Designing a minibinder for an Embleya NIPSNAP domain-containing protein

The starting design is an 84-residue helical minibinder that rests its second and third helices against a NIPSNAP domain-containing protein from Embleya.

Target sequence, possibly one domain of the protein: MNTPASPASETVSILDHVTLTNDQVAWWLGQFHDRYLPGAQRRGMRLERVWRSPAGRDATTVHILWILPGIRAFYAMRGAAAADPEVAAFWAATDGYALERQRRALQPAEAGSGVSA

Starting binder: MKSLEELKKLLEKLAKNPDDKKLMSEFYHKLHDVYEDVSGIPELKIKIMGLDEAASEVPTSPNKKKIFKAMFKIYDKIEEILNS

Backbone model:
Amino acid sequence: MNTPASPASETVSILDHVTLTNDQVAWWLGQFHDRYLPGAQRRGMRLERVWRSPAGRDATTVHILWILPGIRAFYAMRGAAAADPEVAAFWAATDGYALERQRRALQPAEAGSGVSA
Amino acid sequence: MKSLEELKKLLEKLAKNPDDKKLMSEFYHKLHDVYEDVSGIPELKIKIMGLDEAASEVPTSPNKKKIFKAMFKIYDKIEEILNS
Repeated sequence: MNTPASPASETVSILDHVTLTNDQVAWWLGQFHDRYLPGAQRRGMRLERVWRSPAGRDATTVHILWILPGIRAFYAMRGAAAADPEVAAFWAATDGYALERQRRALQPAEAGSGVSA
Repeated sequence: MKSLEELKKLLEKLAKNPDDKKLMSEFYHKLHDVYEDVSGIPELKIKIMGLDEAASEVPTSPNKKKIFKAMFKIYDKIEEILNS
């Protein structure tokens, strides 16, 4: 599925990591694909990449990168997700067995930005 | 700024009813309004994204009171910068 890419300076990325015991990774990815992904796509989140990495001997972290075309789309997505009980239910179920989970919203870093801490 | 005043009122309501999904959705829409209103001030855009991130942690946090305390601090800093 090839949608036109937004200019990189305008995009907002979302990076998820979900750490699971090794025996749950395939099942969770199935649930993610079947239960979460269609709604996320309807809210404007484009799935860019999925990776996994070891998290010690017995666990795996799944990394998921989402792209939104701009800040307007990002906040529209946030509002729709917040209002949707199925979104909350999916992450609550995940939190019942995941070892840890984090989501970060990211914007491009620009050299020489005027950011003050 | 009218959008910032409205954001504060929504934050106060949300702090009293942190599990209200409609109210959280309204809060995100108002965050967008404020973001656009301060679009020429990069420092404020970053603080608004910090407020968004803190709000996103509320539904699953075991210590919602601590998160709201942090959110009000961010709000106060935004207001301080705009009034300086």

Binder helix 2 follows a target helix, with Tyr28, Leu31, His32 and Tyr35 gathered around the target's Tyr75. From binder helix 3, Met49 lies against the target's Ile71, Phe74, Tyr75 and Gln107, while Asp52 and Glu53 form salt bridges with the target's Arg78 and Arg104, respectively. All structures and outcomes here are computed, and only experiments could confirm them.

Each step swaps binder residues in the best design so far and is compared with that design.

Step 1. Q: Would Y28Q with H32W be a gain or a loss for binding? A: A large predicted loss. Both original rings touch the target's Tyr75, and the variant has no reliable placement. Removing one ring while enlarging the other may spoil the fit, though neither swap can be blamed alone.

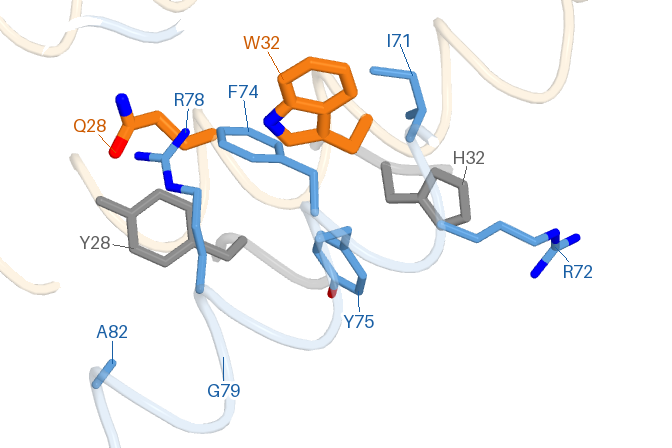
Y28Q and H32W, with old side chains in gray, new ones in orange, and target residues including Arg72, Tyr75 and Arg78 in blue. Dashes in these pictures mark polar contacts in a single prediction; the description keeps to bonds found in a majority of the models.

Step 2. Q: May I ask whether L51I is bad news for binding? A: No, it is predicted to be good news, and the swap is kept. Neither side chain at this helix 3 position steadily touches the target, and binder Tyr35 loses contact with target Tyr75, so the contacts do not explain the gain.

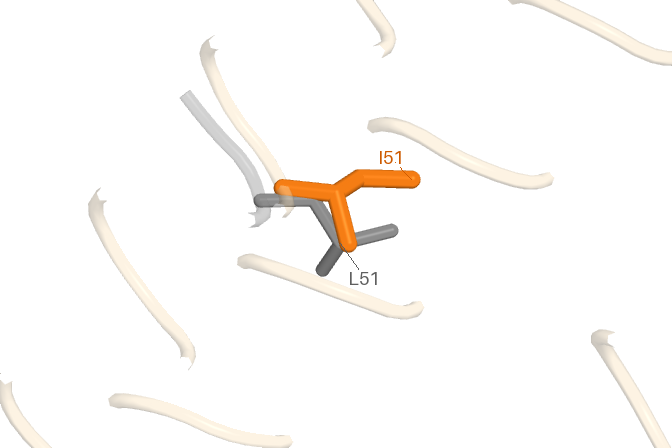
L51I, with no target residue close enough to draw.

Step 3. Q: Do H32L, Y35N, E36L and M49H improve binding? A: No, predicted binding is far worse, with no convincing bound arrangement. Binder Tyr35 and Met49 normally cover the target's Ile71, and more polar replacements may suit that greasy surface poorly, although the other swaps could also contribute.

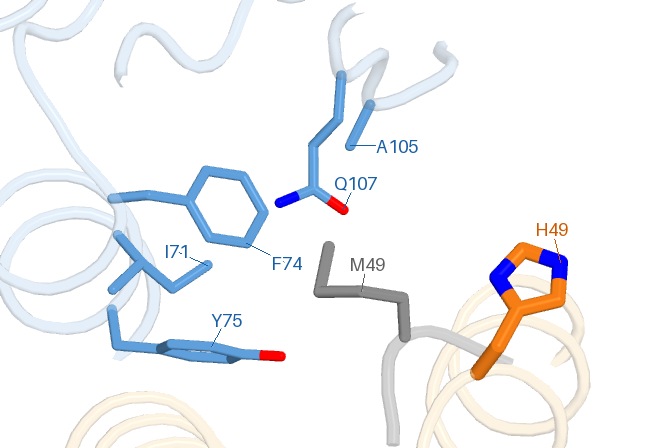
M49H overlaid on the earlier pose, near target Ile71, Phe74 and Tyr75.

Step 4. Q: In which direction do K21E, S25D, Y28M and H32L push binding? A: Sharply downward in the prediction, leaving the binder's position uncertain. All four sit on the contact face of helix 2. Binder Ser25 hydrogen-bonds to the backbone of target Gly79, a close approach where a charged aspartate may be hard to accommodate.

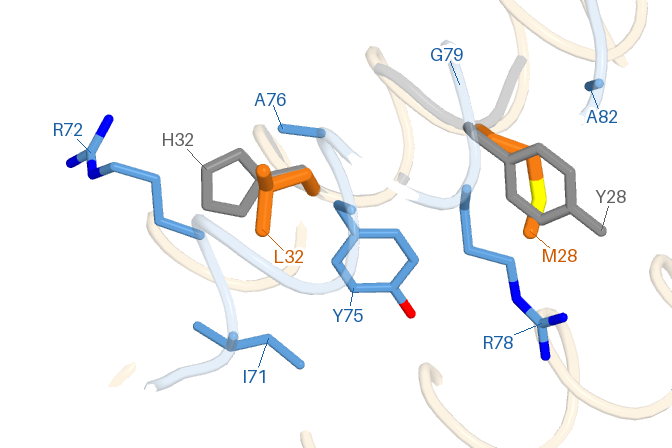
H32L and Y28M overlaid on the earlier pose, near target Arg72, Tyr75 and Arg78.

Step 5. Q: Would S25T, Y28S, H29Y and Y35F be a gain or a loss? A: A large loss in modelled binding, and no dependable complex emerges. Serine cannot fill the space of binder Tyr28, and phenylalanine lacks the hydroxyl of Tyr35, which hydrogen-bonds to target Gln107. Either could matter.

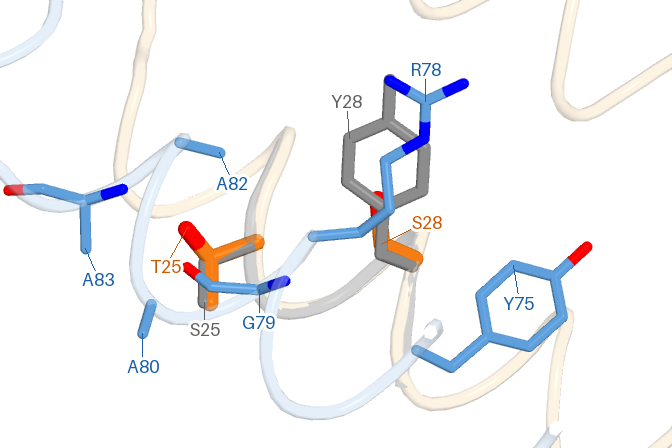
Y28S and S25T overlaid on the earlier pose, near target Arg78, Gly79 and Ala82.

Step 6. Q: Are K9E, K21R, I48V and S56A bad news for binding? A: No, the prediction improves, and all four carry forward. Binder Arg21 keeps the lysine's contact with target Pro85 and adds Ala83, perhaps through its longer reach. Binder position 9 has no steady contact, while 48 and 56 only graze the target. Elsewhere, binder Tyr35 regains target Tyr75 and Met49 loses target Ile71. No single swap can take the credit.

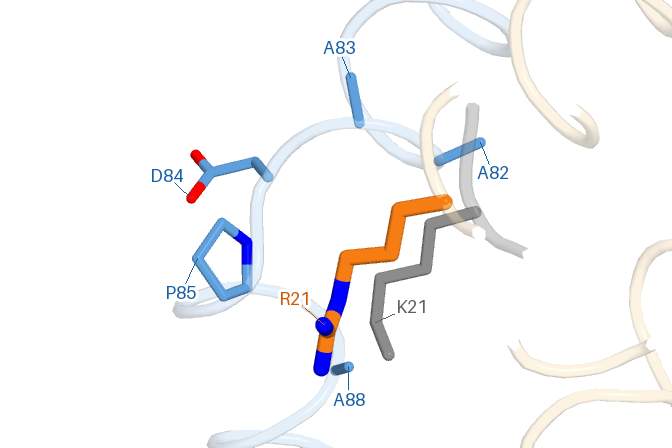
K21R beside target Ala83, Asp84 and Pro85.

Step 7. Q: Does D52W with E53Y improve binding? A: No, it is expected to make binding far worse. The original helix 3 acids pair with the target's Arg78 and Arg104. Bulky, uncharged rings cannot form those salt bridges, which plausibly explains why the variant cannot be placed reliably.

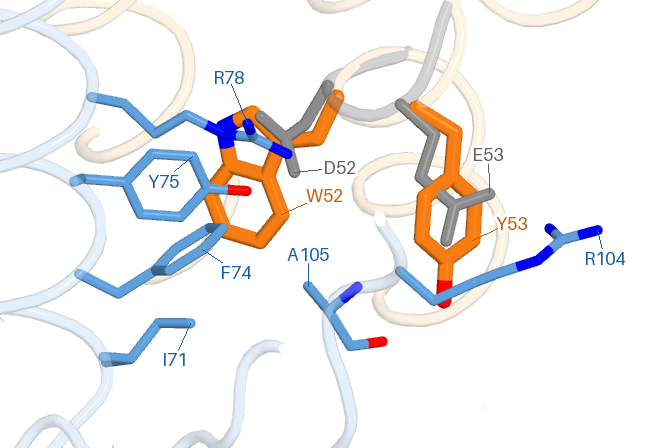
D52W and E53Y overlaid on the earlier pose, near target Phe74, Arg78 and Arg104.

Step 8. Q: In which direction do H32S and F68I push binding? A: Far downward, as computed. Binder Ser32 still touches target Tyr75 and hydrogen-bonds to the backbone of target Arg72, which also gains a salt bridge from binder Glu36. These new links may not repay the lost packing of the histidine ring. Position 68, in binder helix 4, has no steady target contact but could affect the fold.

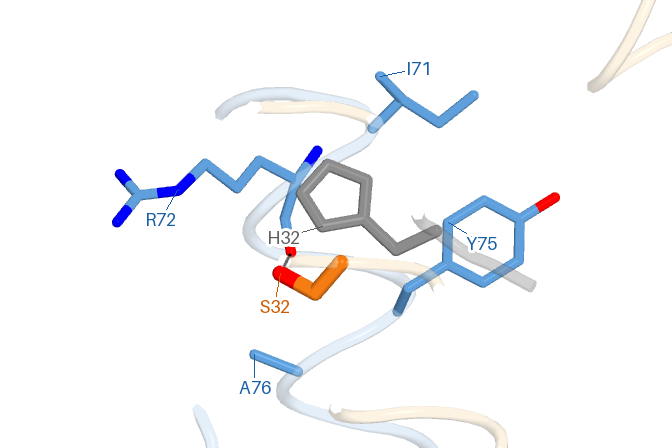
H32S beside target Arg72 and Tyr75.

Step 9. Q: Would Y28H with E57K be a gain or a loss? A: A predicted gain, and both swaps are kept. Binder Tyr28 lies against target Arg78, Gly79 and Ala82, whereas histidine retains only Arg78. Meanwhile, binder His29 settles onto target Gly79 and Met49 recovers target Ile71. The smaller ring may let the helices seat better, but the charge reversal at binder position 57 could matter even without steady contact.

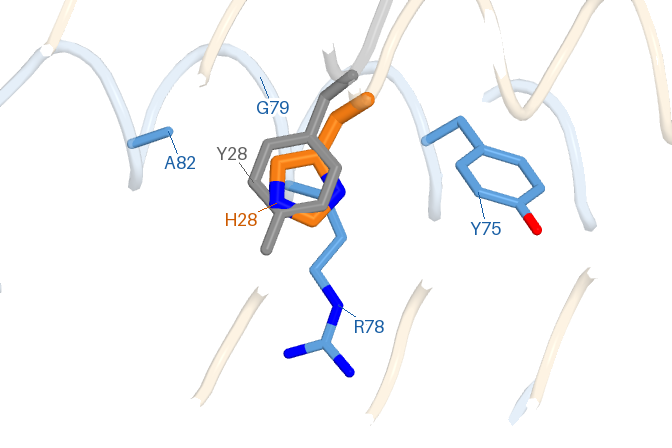
Y28H beside target Arg78, Gly79 and Ala82.

Step 10. Q: May I ask whether M49Q with P59L is bad news? A: Yes, predicted binding is far worse, and the docking becomes uncertain. Glutamine resembles methionine in length but would bring a polar amide to the target's Ile71, Phe74 and Tyr75. Binder Pro59 only brushes target Ala88, though replacing it could alter the backbone.

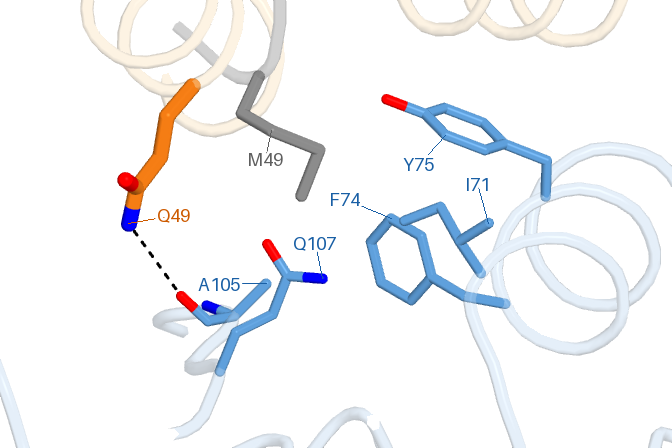
M49Q beside target Ile71, Phe74 and Tyr75.

Step 11. Q: Does H28Q with H32W improve binding? A: No, modelled binding is far worse, with no trustworthy placement. Binder His28 touches target Arg78, and His32 touches target Arg72 and Tyr75. The same replacements fare badly in step 1, so the intervening changes do not rescue this pair.

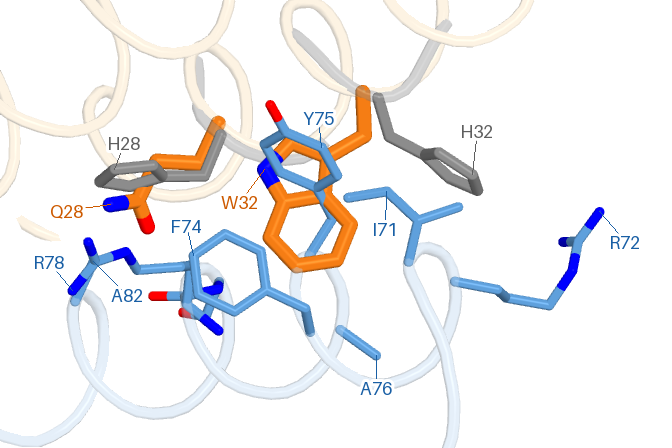
H32W and H28Q overlaid on the earlier pose, near target Arg72, Tyr75 and Arg78.

Step 12. Q: In which direction do Y35V, V48R, M49V and D52I push binding? A: Steeply downward, by prediction, and no clear binding mode remains. Binder Tyr35, Met49 and Asp52 all touch target Tyr75. Their short, branched replacements may cover it poorly and tend to suit helices only modestly, and isoleucine cannot pair with the charge of target Arg78.

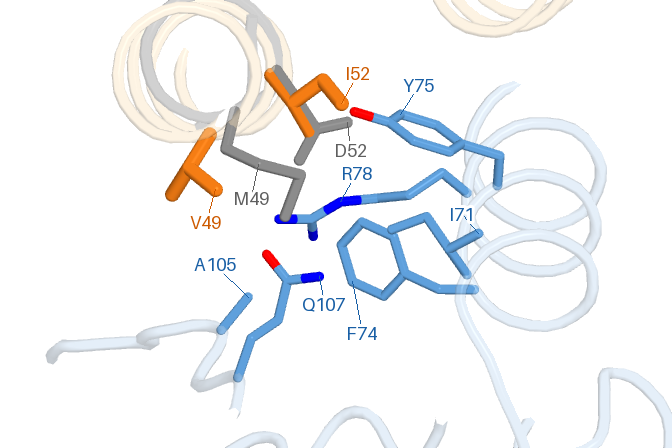
D52I and M49V overlaid on the earlier pose, near target Phe74, Tyr75 and Arg78.

Step 13. Q: Would S25N, H32D, I41Y and M49R be a gain or a loss? A: A large computed loss, without a credible bound structure. Binder Ile41 sits in a loop with no steady target contact. The swaps at 32 and 49 would put charges beside target Tyr75, where shedding their surrounding water may be costly.

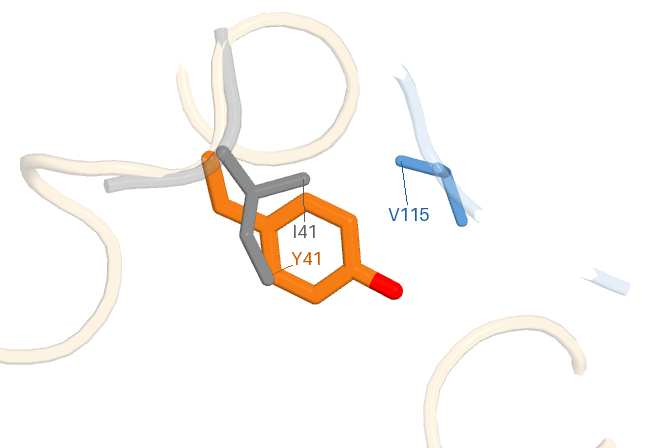
I41Y overlaid on the earlier pose, near target Val115.

Step 14. Q: Are R21E, H28F, H32I and M49F bad news for binding? A: Yes, very bad news in the prediction, which cannot settle on a placement. All four original residues touch the target. Three replacements are hydrophobic but differently shaped, so they may fit poorly, while the fourth reverses the charge beside target Ala83 and Pro85.

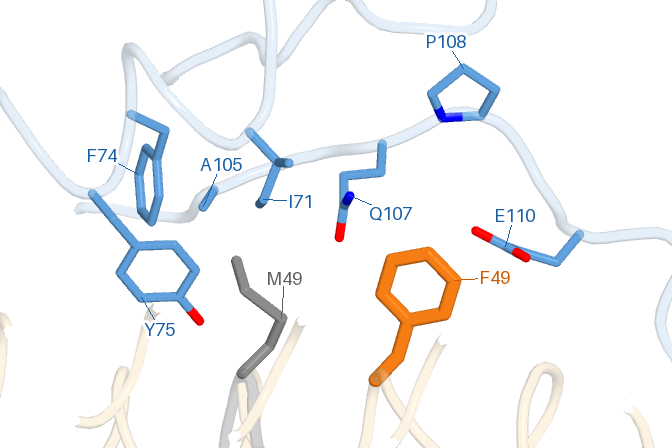
M49F overlaid on the earlier pose, near target Ile71, Phe74, Tyr75 and Gln107.

Step 15. Q: Does M49Y with D52I improve binding? A: No, expected binding is far worse, and the complex is poorly defined. A rigid tyrosine may not follow the target's Ile71, Phe74 and Tyr75 as flexible methionine does, and isoleucine gives up the salt bridge to target Arg78.

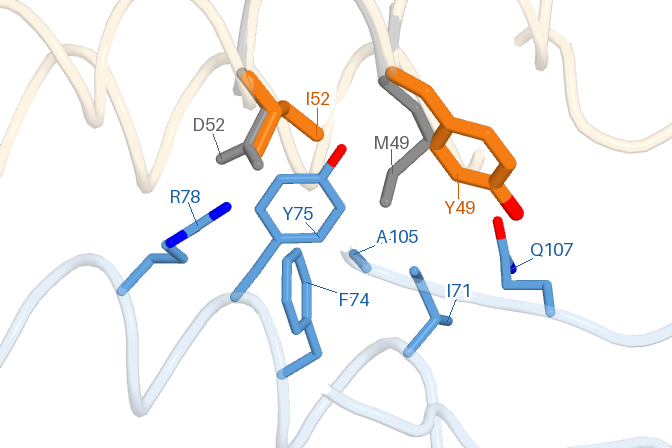
M49Y and D52I overlaid on the earlier pose, near target Phe74, Tyr75 and Arg78.

Step 16. Q: In which direction does A56S push binding? A: Nowhere; predicted binding stays about the same, and the binder keeps Ala56. Either small side chain only skims target Arg78. This reversal suggests that S56A contributes little to the gain in step 6.

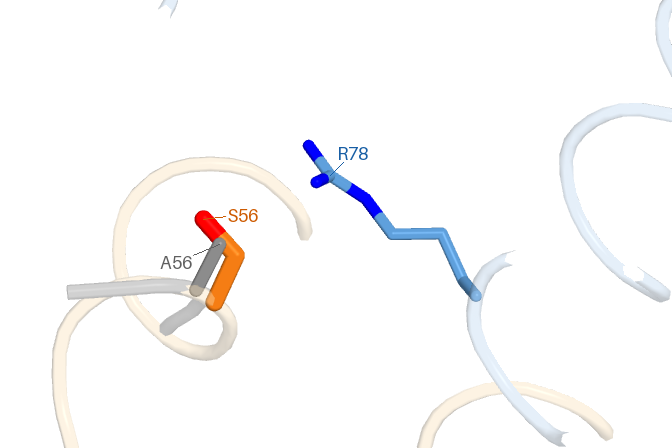
A56S beside target Arg78.

Step 17. Q: Would M24V with S25A be a gain or a loss? A: A predicted loss. Binder Val24 still touches target Ala82, and Ala25 still touches target Gly79, but the serine's hydrogen bond disappears. Binder His29 and Thr60 also lose their contacts with target Gly79 and Ala92, respectively. The missing hydroxyl is a plausible cause, though it is not tested alone.

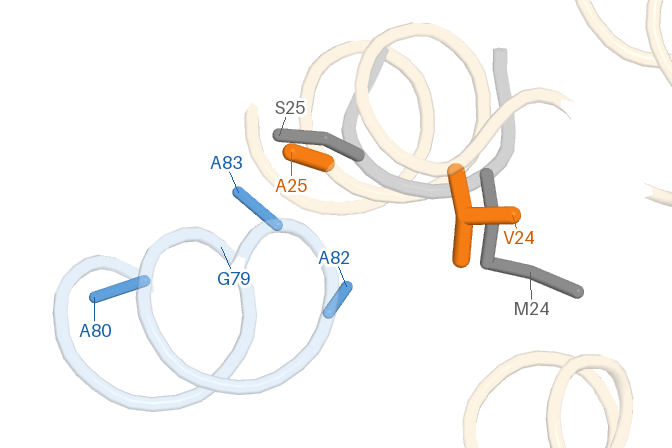
S25A and M24V beside target Gly79 and Ala82.

Step 18. Q: May I ask whether E53W is bad news for binding? A: Yes, computed binding is far worse. The binder trades a salt bridge with target Arg104 for contact with target Ala105. This lone swap suggests that the charge pairing is worth more here than a large ring.

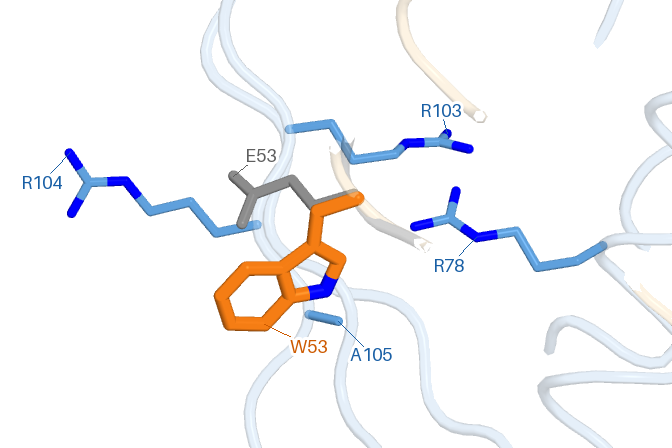
E53W beside target Arg104 and Ala105.

Step 19. Q: Does S25N with H32G improve binding? A: No, predicted binding is far worse. Binder Asn25 touches target Gly79 without the hydrogen bond. Binder Gly32 makes a backbone hydrogen bond to target Arg72 but loses the ring's packing and may loosen helix 2. Among other shifts, binder Asp33 gains a salt bridge to target Arg72, while Thr60 stops resting against target Trp91 and Ala92.

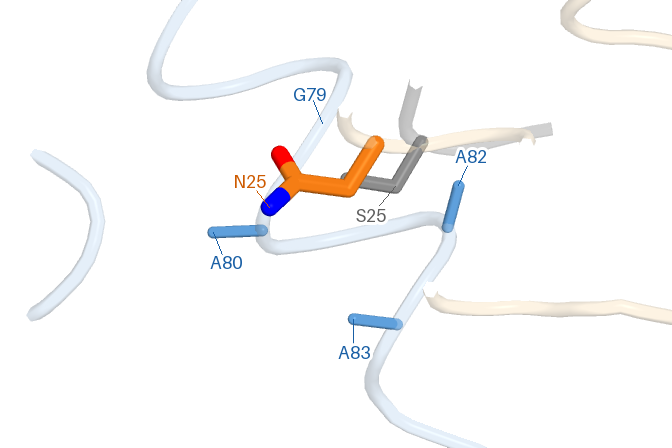
S25N beside target Gly79, Ala80 and Ala82.

The best design overall comes from step 9 and carries K9E, K21R, Y28H, I48V, L51I, S56A and E57K. It is predicted to bind far better than the start, with a confidently modelled interface.

Final binder: MKSLEELKELLEKLAKNPDDRKLMSEFHHKLHDVYEDVSGIPELKIKVMGIDEAAAKVPTSPNKKKIFKAMFKIYDKIEEILNS

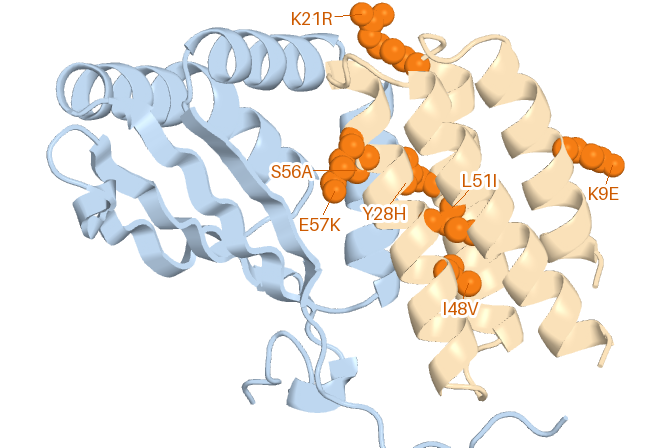
The final complex, with the target in pale blue, the binder in pale orange and side chains that differ from the start as orange spheres.

The predictions favor a binder that covers the target's Ile71, Phe74 and Tyr75 patch, using flexible, nonpolar Met49 together with Leu31, the aromatic Tyr35 and the compact ring of His32. Beside that patch, they favor acids at binder positions 52 and 53 to meet target Arg78 and Arg104. Along helix 2, the preferred design has a small hydrogen-bonding serine at 25, histidines at 28 and 29, and long side chains at 21 and 24. Binder Thr60 extends the interface to target Trp91 and Ala92 and hydrogen-bonds to target Arg101.

The predictions argue against trading the two acids for hydrophobic groups, removing the hydrogen bond of binder Ser25, or replacing binder His32 or Met49. Every variant that alters either of those last two fares far worse, but always alongside other swaps. Among these cautions, only the one for binder Glu53 rests on a swap made alone.